Interviewer: What surface does this minibinder cover on its target, a bacterial acetyltransferase?

Designer: A patch made mostly of loops, with a few strand residues and a little helix near the N-terminus. Every structure and outcome here reflects a computed view of that interface, not a laboratory measurement.

Interviewer: The target sequence is: MTEKEKMLRGDLYVSLGDELFNDRQHANEIMFEYNSLHPKEIEKRMDLLRRLFGHAPKEFFIEQPFRCAYGYNIYWGENSFANYNCTILDCGKVTIGKNVMIGPNVNIFTANHALSPKERMENLEYADPVEICDGVWIGGGSTINPGVRIGENSVVGSGSVVTKSIPDNVLAVGNPCRVIRKLDNE

The 63-residue starting binder is: SRNLTPKLRALVDRYAEVREQYTEALSSGAPEEEIDRLAKQMFDLREQIYAEGGQDEDFVVRN

Predicted complex (target, then binder):
């Protein structure tokens, strides 16, 4: 089994081999071109993103610059938006729902290095999926950790570090991120 | 390597089973709704594991 197959399965894998390096280089080349395009080149920008992502809907928008590890593990929902400097380390699946708003300087991580020093010296990694459900708003400067689901219509306050899943219809803030109150979304 | 309570161990074992089903669904090209259902089970089990005192290393599936 190749290291890419291990990564995509969510198994322990080594990212240093040629195949995964070349995949990251391919994504970097697309992002370099995307981030160098004049802002008015809307169609060219969107076409590059459609080549990059595992799924891109008809209507979505991402401000420049954008960065990711692979691209092909990121699935965007309709009418979703990401502001400036979004970074997504998509070693595992990242699912972004419909009508999601991502503030500037948001990081979404799926990658983990092993907690054991021995395993880190062996360059072992593993990835956990992240799900950003429909209608979520992630405040700028927030970090979303591996294995987190942010429930429908919830709001993550700016500068938060989301270490654990957030239920539907809440306001959550802080580092570590905690639920502050329920939202009346009806 | 940690001593887990019986309840926490049962949750960790269940998570490993569901993670393996998720892994197999991804590699076999299962329908998206099956993959999504398995992912939801994993997210729910992760929260239950944390609630019972689990830690991040409890989610790593090893051979």
């Amino acid at each position: 089994m190749t290291e890419k197959e291990k990564m995509l399965r969510g198994d322990l894998y080594v990212s240093l081999g040629d195949e995964l390096f070349n995949d990251r280089q391919h994504a970097n080349e697309i992002m370099f071109e995307y981030n160098s395009l004049h802002p008015k080149e809307i169609e060219k920008r969107m076409d590059l993103l459609r080549r990059l992502f595992g799924h891109a809907p008809k209507e979505f928008f991402i401000e420049q610059p954008f960065r990711c590890a692979y691209g092909y593990n990121i699935y965007w929902g309709e009418n979703s938006f990401a502001n400036y400097n979004c970074t997504i380390l998509d070693c595992g699946k990242v699912t972004i729902g419909k009508n999601v708003m991502i503030g500037p300087n948001v990081n979404i991580f799926t990658a983990n290095h092993a907690l054991s020093p021995k395993e880190r010296m062996e360059n072992l990694e593993y990835a956990d999926p992240v799900e950003i459900c429909d209608g979520v708003w992630i405040g700028g400067g927030s970090t979303i950790n591996p294995g987190v689901r942010i429930g429908e219509n919830s709001v993550v306050g700016s500068g938060s570090v989301v270490t654990k899943s957030i239920p539907d219809n809440v306001l959550a803030v802080g580092n570590p991120c905690r639920v502050i109150r329920k939202l009346d979304n009806e | 390597s940690r001593n887990l309570t019986p309840k926490l161990r049962a949750l960790v074992d269940r998570y490993a089973e569901v993670r393996e089903q998720y892994t197999e669904a991804l590699s076999s090209g299962a329908p998206e709704e099956e993959i999504d259902r398995l992912a939801k089970q994993m997210f729910d089990l992760r929260e239950q594991i944390y609630a019972e005192g689990g830690q991040d290393e409890d989610f790593v599936v090893r051979n």

How do they meet?

Designer: From the binder's first helix, Arg19 forms a salt bridge with target Asp128, and Thr23 rests against target Arg9. From its second, Phe43 lies across the patch around target Pro129 and Val148, Arg46 also pairs with Asp128, and Tyr50 leans on target Lys164. The binder's tail reaches target Leu12 and Tyr126.

Interviewer: What is the net effect of the binder mutation p.Thr23Gly?

Designer: A large predicted gain in binding, so this mutant becomes the current lead. Glycine gives up most of threonine's contact with target Arg9. Meanwhile, binder Glu24 gains a salt bridge to Arg9 and binder Tyr22 meets target Pro129, although binder Glu20 comes near the similarly charged target Asp11. Removing the side chain may let the first helix settle more snugly.

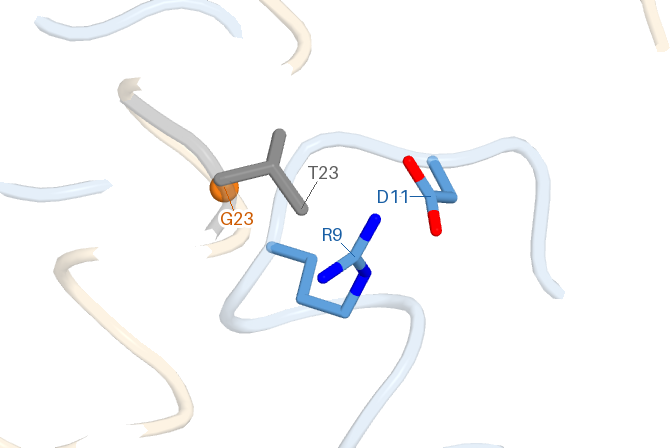
Close-up of p.Thr23Gly, with the old side chain in gray, the new residue in orange, and target Arg9 and Asp11 in blue. Each close-up shows one of several predicted models, with close polar atoms joined by dashes; the text goes by what most predictions agree on, which may be fewer bonds.

Interviewer: Could p.Phe43Arg boost affinity?

Designer: No, it is predicted to reduce binding sharply. In the current lead, Phe43 touches target Pro129, Val130, Glu131, Gly147, Val148 and Arg149. With arginine, the binder has no reliable placement. I infer that this patch suits a flat, nonpolar ring better than a charged group that is costly to remove from water.

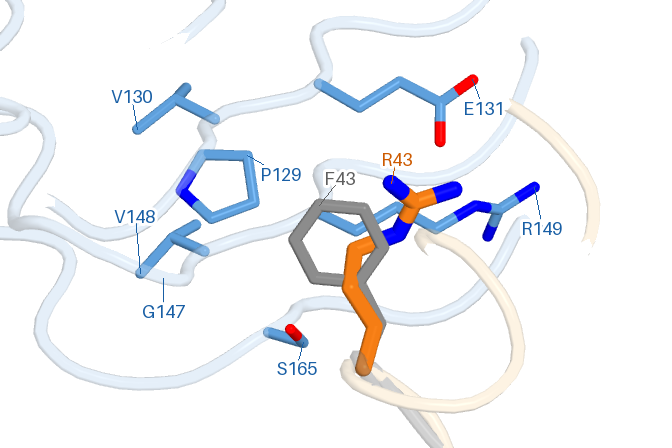
The p.Phe43Arg mutant laid onto the lead's pose, near target Pro129, Glu131, Val148 and Arg149.

Interviewer: Does binding rise after p.Tyr50Glu?

Designer: No, predicted binding falls steeply. Glutamate still lies against target Lys164, but forms no salt bridge despite their opposite charges. Binder Glu47 also loses its hydrogen bond to the backbone of target Ser165, and binder Tyr22 leaves Pro129. The tyrosine ring probably offers a better surface for the lysine's hydrocarbon stem.

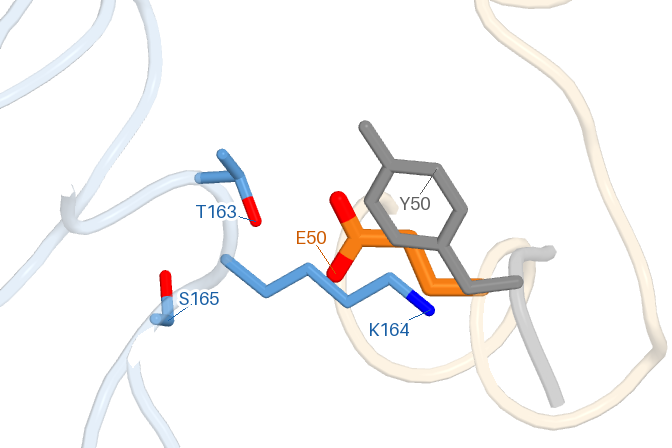
The p.Tyr50Glu mutation beside target Thr163, Lys164 and Ser165.

Interviewer: Does p.Gly23Arg impair binding?

Designer: Yes, modelled binding is badly impaired. Where glycine only grazes target Arg9, arginine presses against it and forms a salt bridge with target Asp11. Binder Leu26 also reaches Arg9, and in the tail Val61 meets target Leu12 and replaces Val60 against Tyr126. These added contacts don't explain the loss, though a long side chain here may keep the helix from seating well.

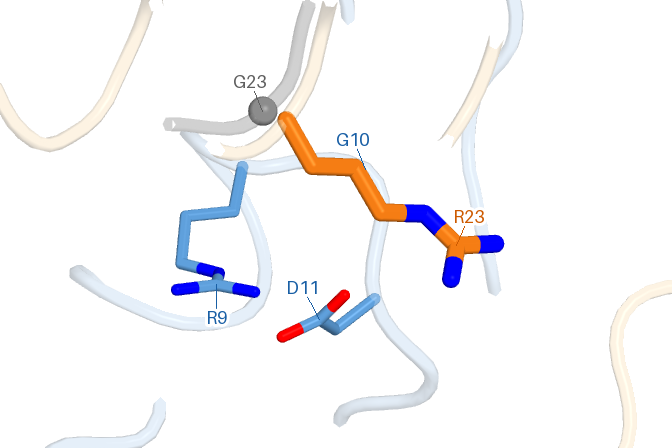
The p.Gly23Arg mutation with target Arg9, Gly10 and Asp11.

Interviewer: And p.Lys40Arg, good idea or bad idea?

Designer: Neither, really. Predicted binding holds steady, and the lead keeps lysine. Lys40, on the second helix, has no consistent target partner. Arginine reaches target Arg149, but that brings two positive charges together, so the packing and the repulsion may cancel.

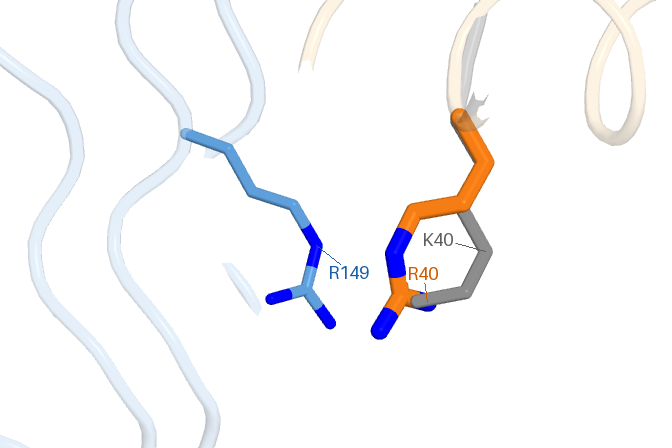
The p.Lys40Arg mutation and target Arg149.

Interviewer: What is the net effect of p.Phe43Lys?

Designer: A large loss in computed binding. The ring's broad contact with the target, from Pro129 to Glu131 and Gly147 to Arg149, gives way to a complex too uncertain to interpret. Lysine, like arginine, is flexible and positive, and the nearby target Glu131 seems insufficient to make either welcome.

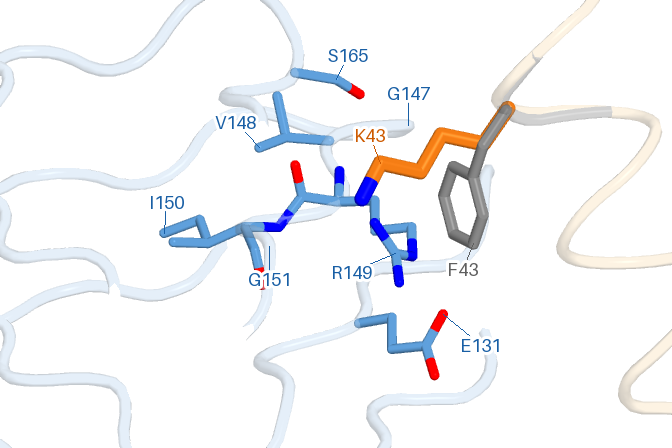
The p.Phe43Lys mutant laid onto the lead's pose, near target Glu131, Gly147, Val148 and Arg149.

Interviewer: Could p.Arg19Asn strengthen binding?

Designer: No, it is expected to weaken it greatly. Binder Arg19 hydrogen-bonds to the backbones of target Gly10 and Ala127 while pairing with Asp128, tying two target loops together. The asparagine mutant has no dependable bound arrangement. A short, neutral side chain presumably lacks the reach and charge for that job.

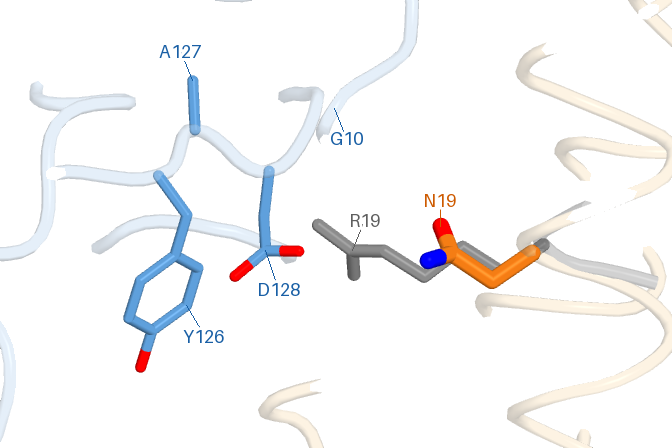
The p.Arg19Asn mutation with target Gly10, Tyr126, Ala127 and Asp128.

Interviewer: Does binding rise after p.Val60Ala?

Designer: Yes, predicted binding rises, and this mutant becomes the current lead, carrying Gly23 and Ala60. Valine in the tail rests on target Tyr126, whereas alanine hardly reaches it. Neighboring binder Val61 now lies against both Tyr126 and target Leu12, and binder Ser27 gains a hydrogen bond to target Arg9. The smaller residue may allow a more comfortable fit for the tail.

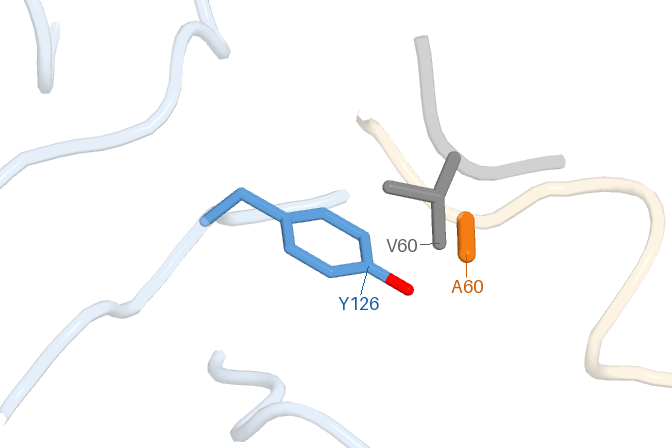
The p.Val60Ala mutation beside target Tyr126.

Interviewer: On this lead, does p.Gly23Arg impair binding?

Designer: Yes, severely, according to the prediction. Arginine again pairs with target Asp11, but brings its positive charge close to target Arg9, which glycine scarcely touches. Binder Ser27 loses its hydrogen bond to Arg9, and binder Arg46 loses its bond to the backbone of target Gly147. New contacts from binder Leu26 to Arg9 and binder Asp36 to target Lys93 don't compensate. With threonine and arginine both trailing glycine, space seems to matter here.

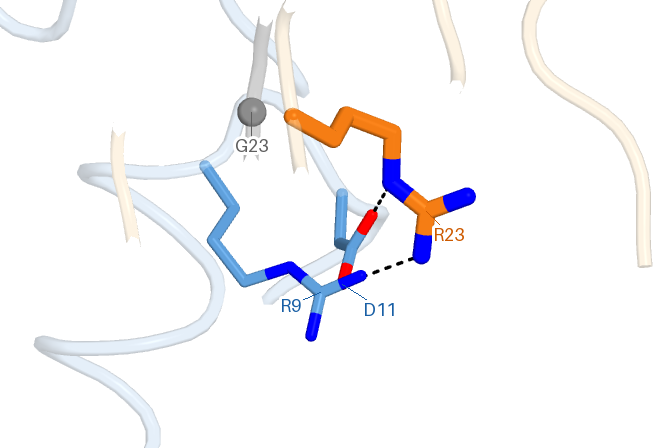
The p.Gly23Arg mutation with target Arg9 and Asp11.

Interviewer: Is p.Lys40Arg a good or bad idea in this background?

Designer: Neither, as computed affinity stays about level. In this lead, Lys40 already touches target Arg149. Arginine puts its like charge nearby without keeping that packing, which suggests the contact contributes little. Lysine stays.

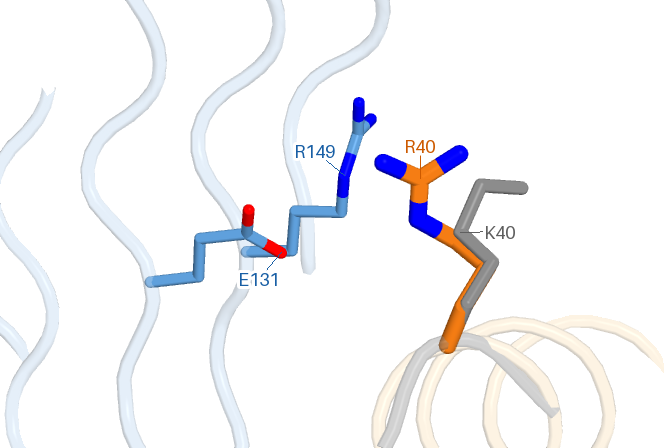
The p.Lys40Arg mutation with target Glu131 and Arg149.

Interviewer: What does p.Arg19Tyr do to binding overall?

Designer: It brings a large predicted loss. Tyrosine keeps the hydrogen bond to the backbone of target Ala127, but merely touches Gly10, and an ordinary hydrogen bond replaces the salt bridge to Asp128. In the binder's tail, Val61 leaves target Leu12 and Tyr126 while Ala60 moves against Tyr126. Taken with asparagine, this suggests that hydrogen-bonding ability alone cannot replace arginine's charged tip.

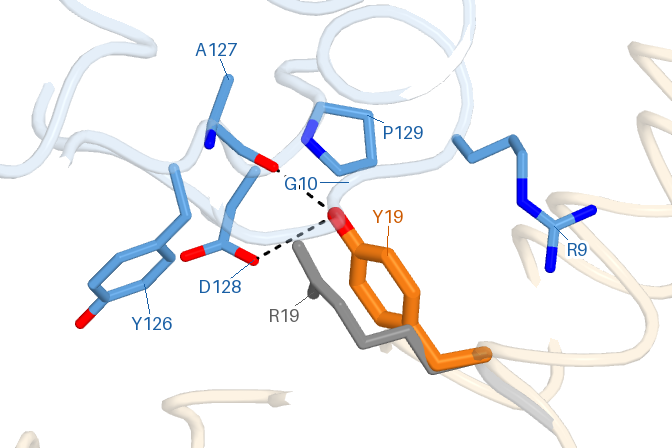
The p.Arg19Tyr mutation near target Gly10, Tyr126, Ala127 and Asp128.

Interviewer: Could p.Ser27Glu boost affinity?

Designer: No, it is expected to stay level, so serine remains. Glutamate on the first helix turns serine's hydrogen bond with target Arg9 into a salt bridge, but binder Glu24 loses its own bridge to that arginine. It looks like an exchange of partners with nothing added.

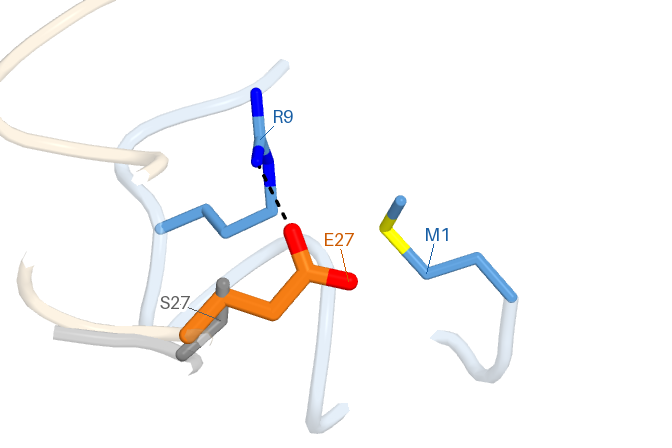
The p.Ser27Glu mutation with target Met1 and Arg9.

Interviewer: With Ala60 in place, does binding rise after p.Phe43Arg?

Designer: No, modelled binding falls a long way. Phenylalanine still covers the patch around target Pro129 and Val148 in the lead, and the arginine mutant again cannot be placed with confidence. The altered tail apparently does not lessen the need for that ring.

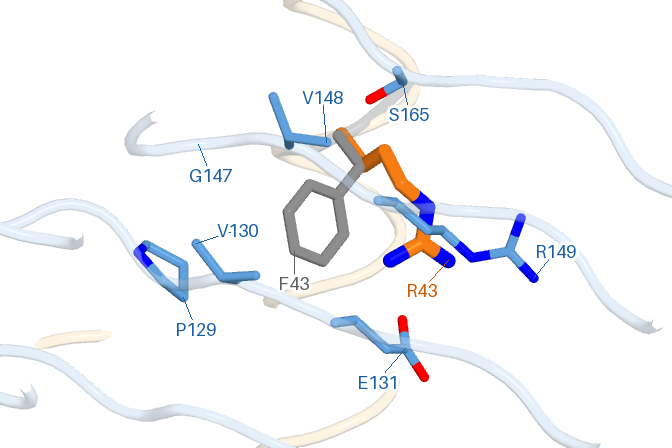
The p.Phe43Arg mutant laid onto the lead's pose, near target Pro129, Val130, Glu131 and Val148.

Interviewer: Does p.Tyr15His impair binding?

Designer: No, predicted binding is left intact, though without a gain the lead keeps tyrosine. Tyr15, on the first helix, only brushes target Asp128, and histidine makes no lasting contact. Binder Arg46 loses its hydrogen bond to the backbone of target Gly147, seemingly at little cost.

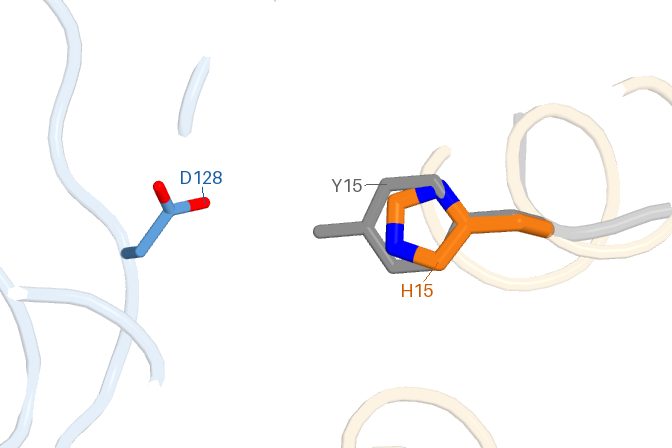
The p.Tyr15His mutation and target Asp128.

Interviewer: How about p.Glu24Asp, good idea or bad?

Designer: Neither, since expected affinity hardly moves. Aspartate is one carbon shorter but preserves the salt bridge to target Arg9, so either acid appears to serve. Binder Asp36 gains a bridge to target Lys93 without evident benefit, and the mutation is not carried forward.

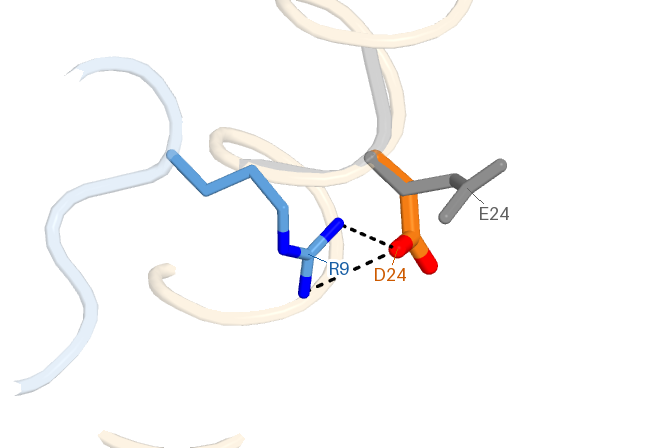
The p.Glu24Asp mutation beside target Arg9.

Interviewer: What is the net effect of p.Ala60Leu?

Designer: A net loss in predicted binding. Leucine restores the packing against target Tyr126 that alanine largely lacks, so contacts alone don't explain the drop. Still, both valine and leucine fare worse than alanine, suggesting that bulk here hinders the tail's fit.

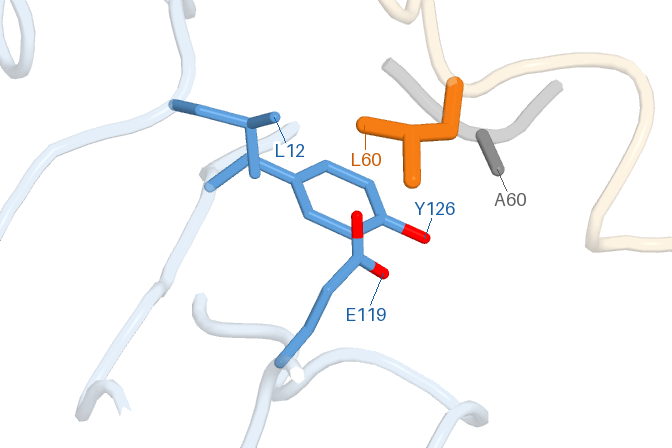
The p.Ala60Leu mutation with target Leu12, Glu119 and Tyr126.

Interviewer: Could p.Tyr50Ala tighten binding?

Designer: No, it is predicted to weaken it. Alanine is too short to keep much of tyrosine's contact with target Lys164, and binder Glu47 loses its hydrogen bond to the backbone of target Ser165. That bond also disappears with glutamate at position 50, so the ring may steady this end of the second helix.

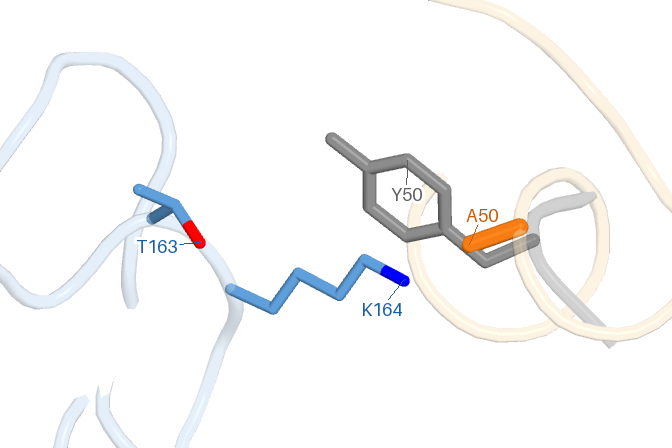
The p.Tyr50Ala mutation beside target Thr163 and Lys164.

Interviewer: Does p.Glu20Gln impair binding?

Designer: No, computed binding is about the same, and the lead is unchanged. Binder Glu20 pairs with target Arg9 but sits near the negative target Asp11. Neutral glutamine removes that repulsion while nearly losing touch with Arg9, and binder Glu24's bridge to Arg9 goes too. The relief and the losses may balance.

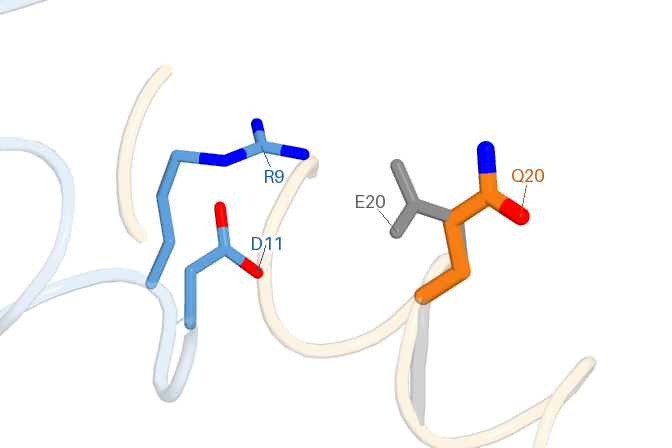
The p.Glu20Gln mutation with target Arg9 and Asp11.

Interviewer: Which design ranks best overall?

Designer: The p.Thr23Gly/p.Val60Ala mutant, which has a confidently modelled interface and is predicted to bind far better than the start. Its sequence is: SRNLTPKLRALVDRYAEVREQYGEALSSGAPEEEIDRLAKQMFDLREQIYAEGGQDEDFAVRN

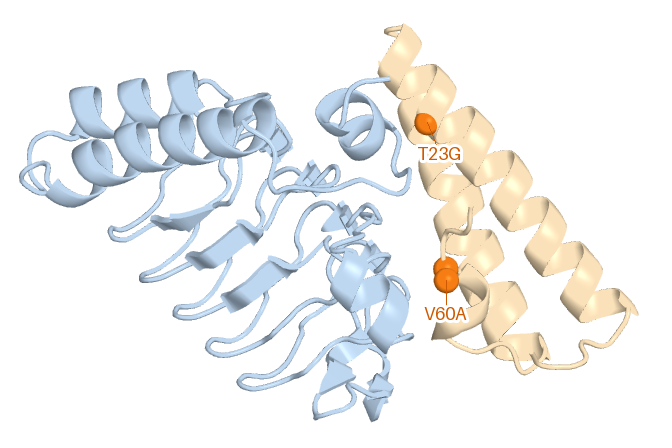
The whole p.Thr23Gly/p.Val60Ala complex, with the target in pale blue, the binder in pale orange and the changed residues as orange spheres.

Interviewer: So what does this target want from a binder?

Designer: The predictions favor three anchors on the binder: arginine at 19 to engage target Asp128 and the nearby backbone, phenylalanine at 43 to cover the patch around target Pro129 and Val148, and tyrosine at 50 to lie along target Lys164. They also favor small residues at two places, glycine at 23 and alanine at 60, probably because these leave room for their neighbors to meet the target.

Binder positions 20, 24 and 27 offer acidic or polar partners to target Arg9 and tolerate the substitutions considered, as do positions 15 and 40. The predictions argue against positive charge at 43, replacing the arginine at 19 or the ring at 50, and adding bulk at 23 or 60, even when the larger side chain makes new contacts.